Substitutions in a nanobody designed against phosphoglycerate mutase

The target is phosphoglycerate mutase from Alteromonadaceae: MSIYLIRHGQTNGNRDRILQTPDTPLSNLGHQQAKQLAQAFQDISVENIICSDYIRTQQTAAPLHAIQQSSFSLQPLLRERSFGDLRGKAYADIDADIFDESYAPPNGETQHQFIERVNLVWKFVLETYKNMQGSLVVMTHGLVLRELIKQHLIVDDAMSPLSDFQNTCITQVNGTDKKTILRFCDARHLNKESTAGGAV

The starting nanobody, numbered sequentially along its chain, is: QLQLVESGGGLVQAGGSLRLSCTASGSAIFMGWFRQGPGKEREFVASILVSGGDTYYADSVKGRFTISRDNAKNTLYLQMNSLKSEDTAVYYCAADAGISRRREYDHWGKGTRVTVSS

Structure prediction before any mutation:
């Protein structure tokens, strides 16, 4: 049994380089990716899905949930870093380096607040997992995955750079030690037509 | 505490149509229909993601069955067209509210019987 960390499928915001809002849904490609993700688990039994409460993560997890008949819960602590008032704006229209560690988005999260939230959600994930007998899926967002991997998992030189996580990519964490990465950002379930990466 | 009440089951001739309803007493993340045929295990039929309205179907019913939801009445529907004898089953309404870490949907109705005669 393992913990599977997954980035949501493509949205129009990813495609068009627009900072997403809580209501940004999957693109048509994102729905295709979600279906392919579910097929990748056909030989893997999933007991529980913990999912960010944003619609795009729910839509990504839904095909998997339907096929696996897993338990399913929403966890707001899995939300993408909040960029506050900048949400809905195109990157080209933002006069700031929003990924600078010192940047404080208006009505959003500082880097420090975001890291604290990611640390808190990881504790929740581990507590949930220890009471389980099967595999856990964690459906979340790109910056959450990047920070979670950086803070809590064993990363070797072959995993540098921790750059773009492809939409629906799968990171498999060893269920025994909960630190070793067995598969890193695996997107082999996608084909050439459905492969996409991109912005947060 | 979420309660699910199914209705609309009955006897129908092959090629016919039937509409199942399920009234829910509360909110859910997913709502769905499952069925159990004679001597078979319960199987997934269709589901709807409540927040987005997205629908998902088992391959055996795709194109013939339509799941929908009336938000104002908090009622889930299953429109079953072009019915076949293999569709004969007890149909269960189910809801997943995300309250527990159970392996299946959190809440289940008592079921409504559908019999398709040839």

All structures and binding changes here come from a model's prediction of each variant's interface, and none is measured.

We begin with R103H and E104L together, and computed binding goes down sharply. In the starting design, the binder's Arg103 rests against the target's Glu47, while its Glu104 just grazes the target's Gln69. The variant has no reliable predicted placement. Losing a positive charge beside a glutamate could matter, as could putting leucine on a polar surface, but we cannot separate the two. The start remains our working design.

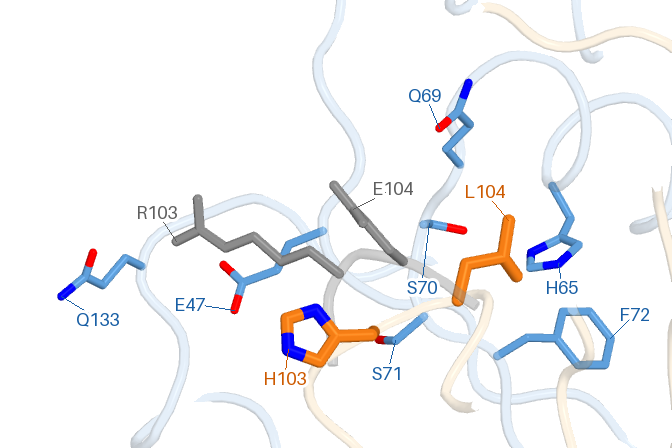
R103H and E104L, overlaid on the earlier pose near target Glu47 and Gln69, with old side chains gray, new ones orange and target residues blue. Here and below, any dashes link polar atoms that lie close in one sampled model; some don't hold up in repeat predictions, and the text doesn't count them.

Pairing L49I with R103K also scores far below the working design. The binder's Leu49 lies against Gln58 and Gln59 on a target helix, and after the change the nanobody cannot be placed with confidence. Both substitutions look mild, yet isoleucine branches closer to the backbone, and lysine lacks arginine's broad hydrogen-bonding head. Either could be responsible, and neither is kept.

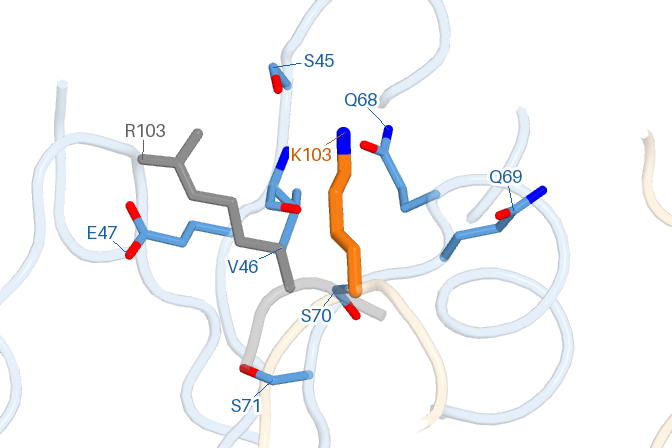
R103K, overlaid on the earlier pose near target Ser45, Val46 and Glu47.

With Y56F, computed binding goes up a great deal. The binder's Tyr56 sits against Ala62 and Pro63 on the target helix. Phenylalanine holds those contacts and adds Ala66, although the binder's Arg103 leaves the target's Glu47. This patch of helix is nonpolar, so it plausibly suits a ring with no hydroxyl to satisfy. Phe56 enters the working design.

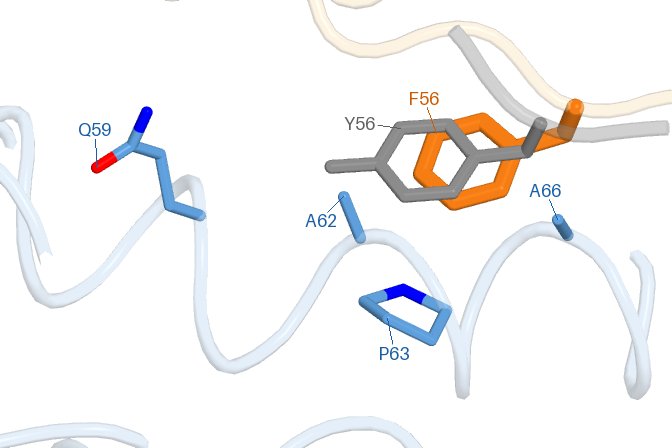
Y56F beside target Ala62, Pro63 and Ala66.

The S100D variant scores far below that design and is set aside. The binder's Ser100 only brushes the target's Ser71, and the aspartate version yields no trustworthy pose. So faint a contact does not explain the loss, though the new charge might disturb the binder's own loop.

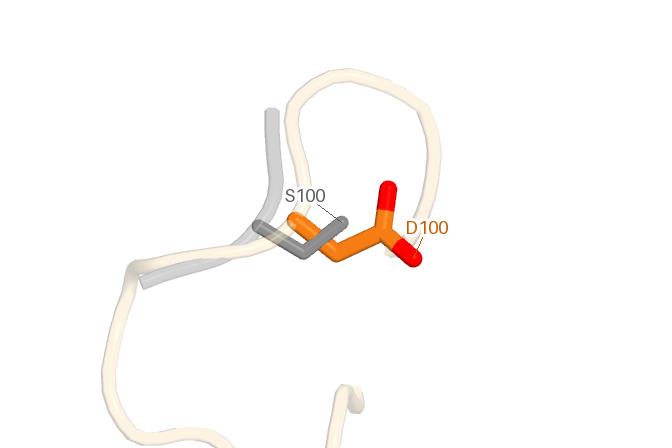
S100D, overlaid on the earlier pose, with no target residue near enough to draw.

Next is S51A, and computed binding goes up. The binder's Ser51 makes a hydrogen bond to the target's Gln58, whereas alanine merely skims Ile55 and Gln58. The contacts offer no clear reason for the gain. Perhaps that hydrogen bond is worth little here, since both partners must give up water to form it. We carry Ala51 forward.

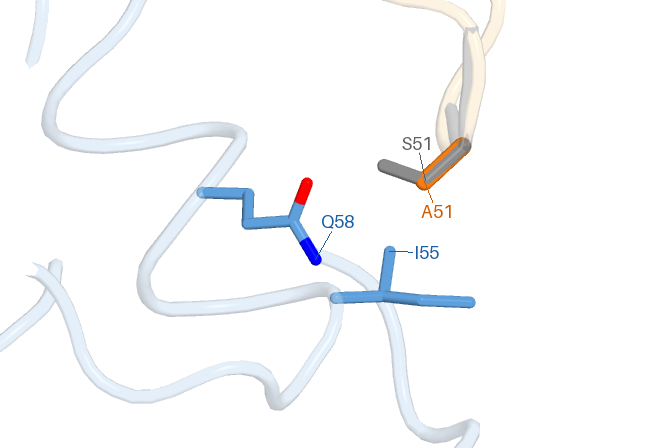
S51A beside target Ile55 and Gln58.

D96L scores above the working design. The binder's Asp96, which hydrogen-bonds to the target's His65 in the starting design, by now makes only glancing contact with His65 and Phe72. Leucine settles against the Phe72 ring. A likely reading is that a hydrocarbon side chain suits this aromatic neighbour better than a poorly paired charge does. Leu96 stays.

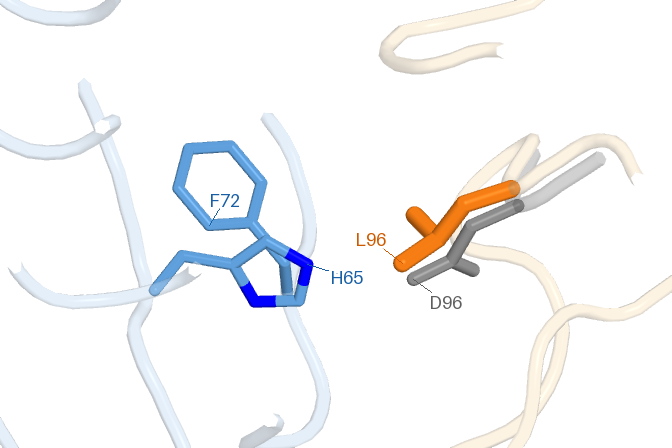
D96L beside target His65 and Phe72.

R102S leaves computed binding essentially unchanged. Arginine and serine alike make only light contact with the target's Ser71. Elsewhere, the binder's Arg103 trades a hydrogen bond to target Ser45 for one to the backbone of Gln69, and the binder's Leu49 slips off target Ala62. The side chain at 102 seems to contribute little, and the working design keeps its arginine.

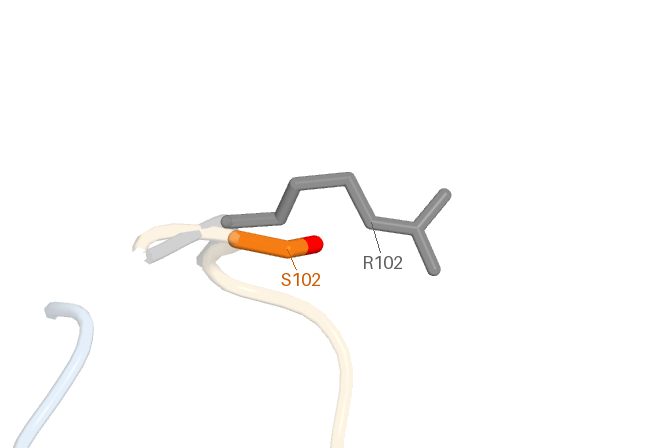
R102S, with no target residue near enough to draw.

With L49Y, computed binding goes down steeply. The binder's Leu49 fits against the target's Gln58, Gln59 and Ala62, while the tyrosine variant has no dependable pose. A large, rigid ring may simply not fit so close to the helix. Leucine is retained.

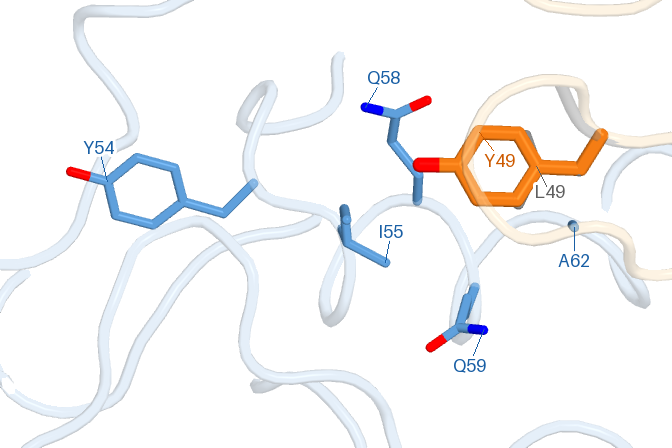
L49Y, overlaid on the earlier pose near target Gln58, Gln59 and Ala62.

Now take G98L, which scores below the working design. The binder's Gly98 lightly touches Phe72 and Ser73 on a target strand, and leucine just reaches Leu74 instead. Around it, the contacts rearrange. The binder's Arg103 gains a backbone-to-backbone hydrogen bond with target Phe72 and leans on Ser73, and the binder's Glu104 meets target Ser71. In exchange, the binder's Arg101 loses its backbone hydrogen bond to that serine, and Arg103 lets go of target Ser45 and Val46. Glycine may permit a loop shape that leucine does not, and we keep it.

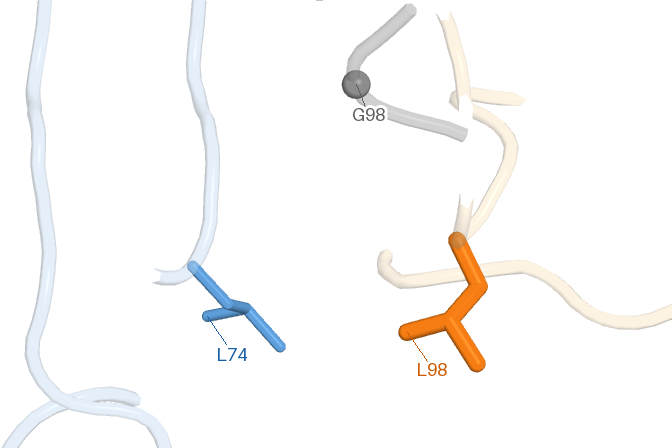
G98L near target Leu74, with the old binder overlaid on the new pose.

Computed binding goes down with R103N. In the working design, the binder's Arg103 hydrogen-bonds to the target's Ser45 and to the backbones of Val46 and Gln68. Asparagine only skirts Glu47 and the stretch from Gln69 to Ser71. It is polar, but probably too short to reach arginine's partners, and it is not adopted.

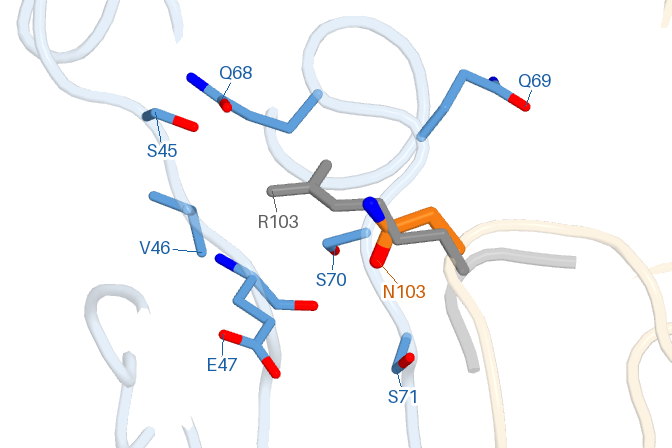
R103N among target Ser45, Val46, Glu47 and Gln68 to Ser71.

The I29L variant scores far below the working design. The binder's Ile29 nestles against Phe72 and Leu74 on the target strand, and with leucine the predicted placement becomes uncertain. These side chains are equal in size and similarly hydrophobic, so the position of the branch appears to matter, either for that packing or for the binder's local shape. Ile29 stays.

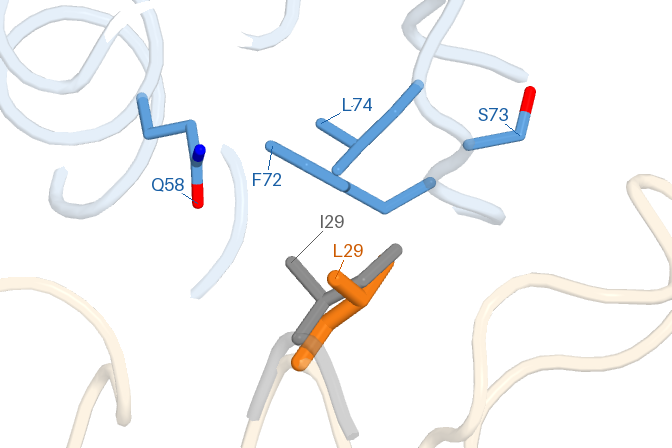
I29L beside target Phe72, Ser73 and Leu74.

With R103V, computed binding goes down by a wide margin. Valine's side chain cannot reproduce the arginine's hydrogen bonds to target Ser45, Val46 and Gln68, and no convincing pose emerges. Taken with the milder loss for asparagine, this suggests that both reach and polarity count here. Arginine remains in place.

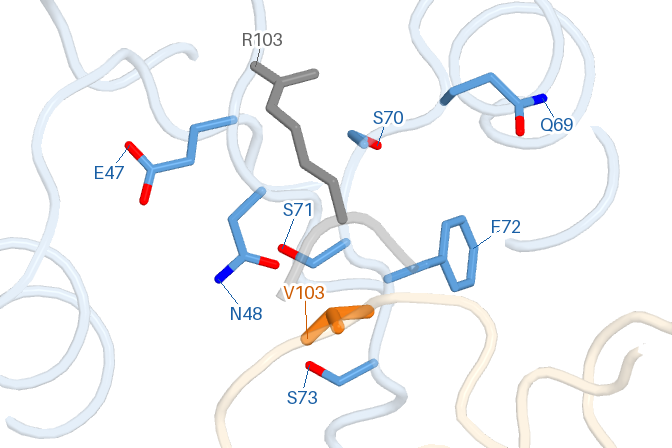
R103V, overlaid on the earlier pose near target Glu47, Asn48 and Gln69 to Ser73.

L49F scores far below the working design and is dropped. Leucine's fit against target Gln58, Gln59 and Ala62 gives way to a complex that cannot be modelled reliably. Since phenylalanine fares as badly as tyrosine, the trouble probably lies in the bulk and shape of the ring they share.

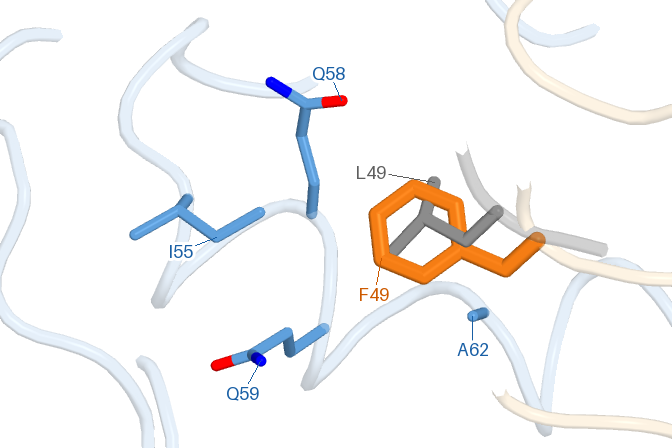
L49F beside target Ile55, Gln58, Gln59 and Ala62.

For D54H, computed binding goes down heavily. The binder's Asp54 hydrogen-bonds to the target's His31 and Gln59, and the histidine variant has no secure placement. A compact carboxylate can accept hydrogen bonds from both partners, an arrangement that a larger, mostly neutral ring is unlikely to match. We keep Asp54.

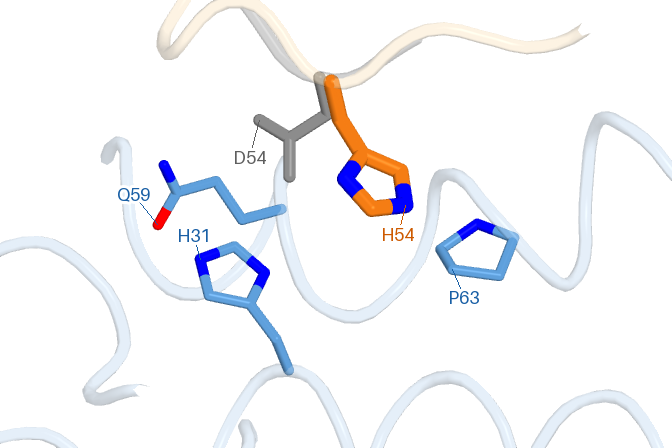
D54H beside target His31, Gln59 and Pro63.

The combination of D54Q and F56M scores below the working design. Glutamine replaces the hydrogen bonds to target His31 and Gln59 with loose contact, and methionine holds target Ala62 and Ala66 but loses Pro63. The binder's Phe34, Phe44 and Tyr105 pick up contacts with the target's Gln69, Ala66 and His65, respectively, while its Leu49 leaves target Ala62 and its Arg103 leaves target Ser45. The new contacts apparently fail to compensate. We cannot divide the blame between the substitutions, and both are discarded.

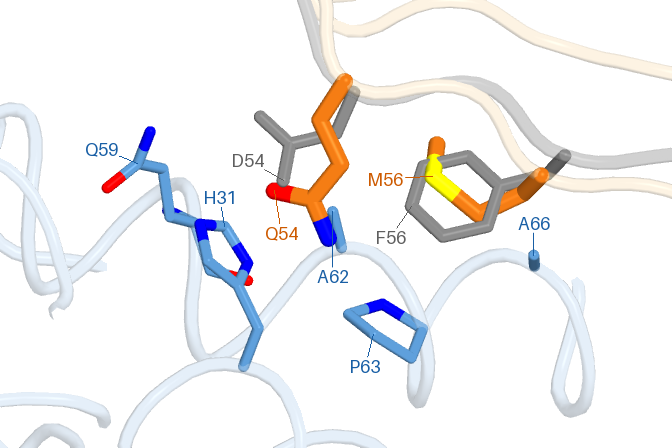
D54Q and F56M beside target His31, Gln59, Ala62, Pro63 and Ala66.

With Y105S, computed binding goes down sharply. The binder's Tyr105 is only in marginal contact with the target's His65 and Gln69, yet with serine the pose becomes doubtful. Those contacts hardly account for so large an effect, and the ring may also help support the binder's loop. Tyrosine is retained.

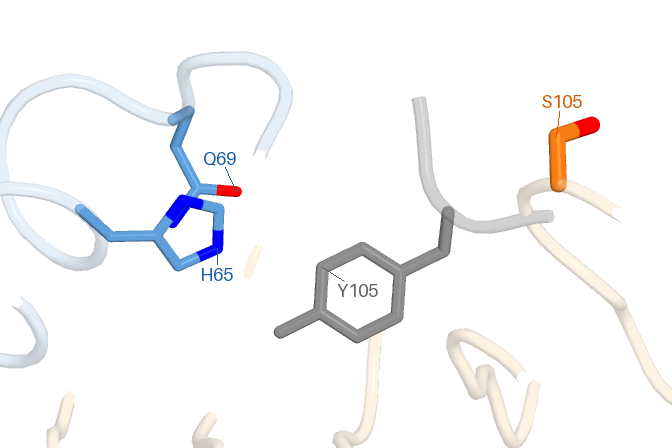
Y105S, overlaid on the earlier pose near target His65 and Gln69.

The variant combining A51S and E104S scores above the working design. The binder's Ser51 regains its hydrogen bond to target Gln58. Where Glu104 has no stable contact, Ser104 hydrogen-bonds to the target's His65 and the backbone of Ser70, and lies against Gln69. The binder's Leu96 and Tyr105 also close onto target His65, while its Phe44 leaves target Gln69 and its Arg103 releases target Ser45 and Val46. A small polar residue at 104 may let the loop sit closer, but E104S is never tested alone, so the gain belongs to the pair. Both are kept.

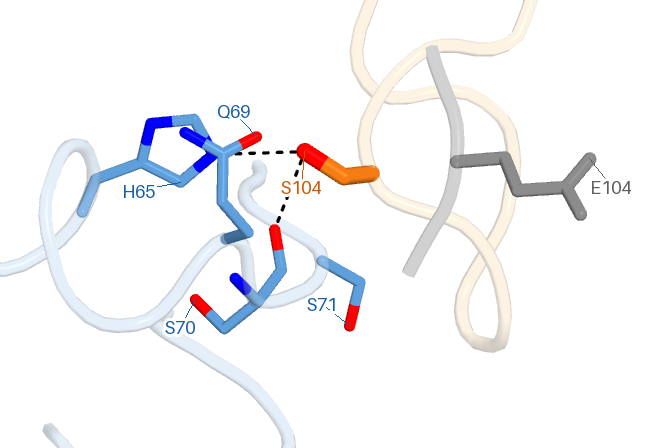
E104S beside target His65, Gln69 and Ser70.

That variant is the best of the series. It differs from the start by Y56F, D96L and E104S, scores far above it, and has a confidently predicted interface. Its sequence is: QLQLVESGGGLVQAGGSLRLSCTASGSAIFMGWFRQGPGKEREFVASILVSGGDTFYADSVKGRFTISRDNAKNTLYLQMNSLKSEDTAVYYCAALAGISRRRSYDHWGKGTRVTVSS

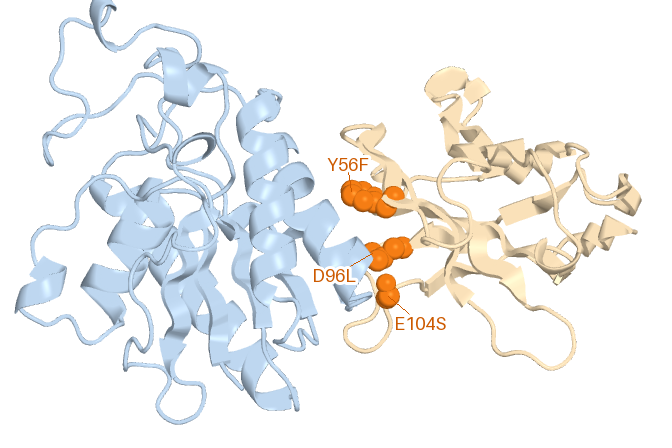
The whole final complex, with the target pale blue, the binder pale orange and the side chains from Y56F, D96L and E104S as orange spheres.

So what does this target want from a binder? Along its helix, the predictions favor nonpolar side chains of the proper shape: the binder's Phe56 over target Ala62, Pro63 and Ala66, and its Leu49 against target Gln58 and Gln59. Around the target's Phe72 they favor a hydrophobic cluster of binder Ile29, Leu96 and Phe30, though Phe30 is never varied.

At the polar sites, they favor compact hydrogen-bonding residues: the binder's Asp54 facing target His31 and Gln59 and, as a pair, its Ser51 and Ser104, which reach target Gln58, His65 and Ser70. Alanine also serves at 51, outscoring serine in an earlier setting. The binder's long loop, whose Arg101 backbone bonds to target Ser71, does best with Gly98, Arg103 and Tyr105 preserved, while position 102 tolerates serine.

In the binder, the predictions argue against aromatic rings at 49, histidine at 54, leucine at 29 or 98, aspartate at 100, and short side chains at 103 or 105. They also counsel care with substitutions that look harmless, because a moved branch or a change to a lightly touching residue can be enough to lose the modelled pose.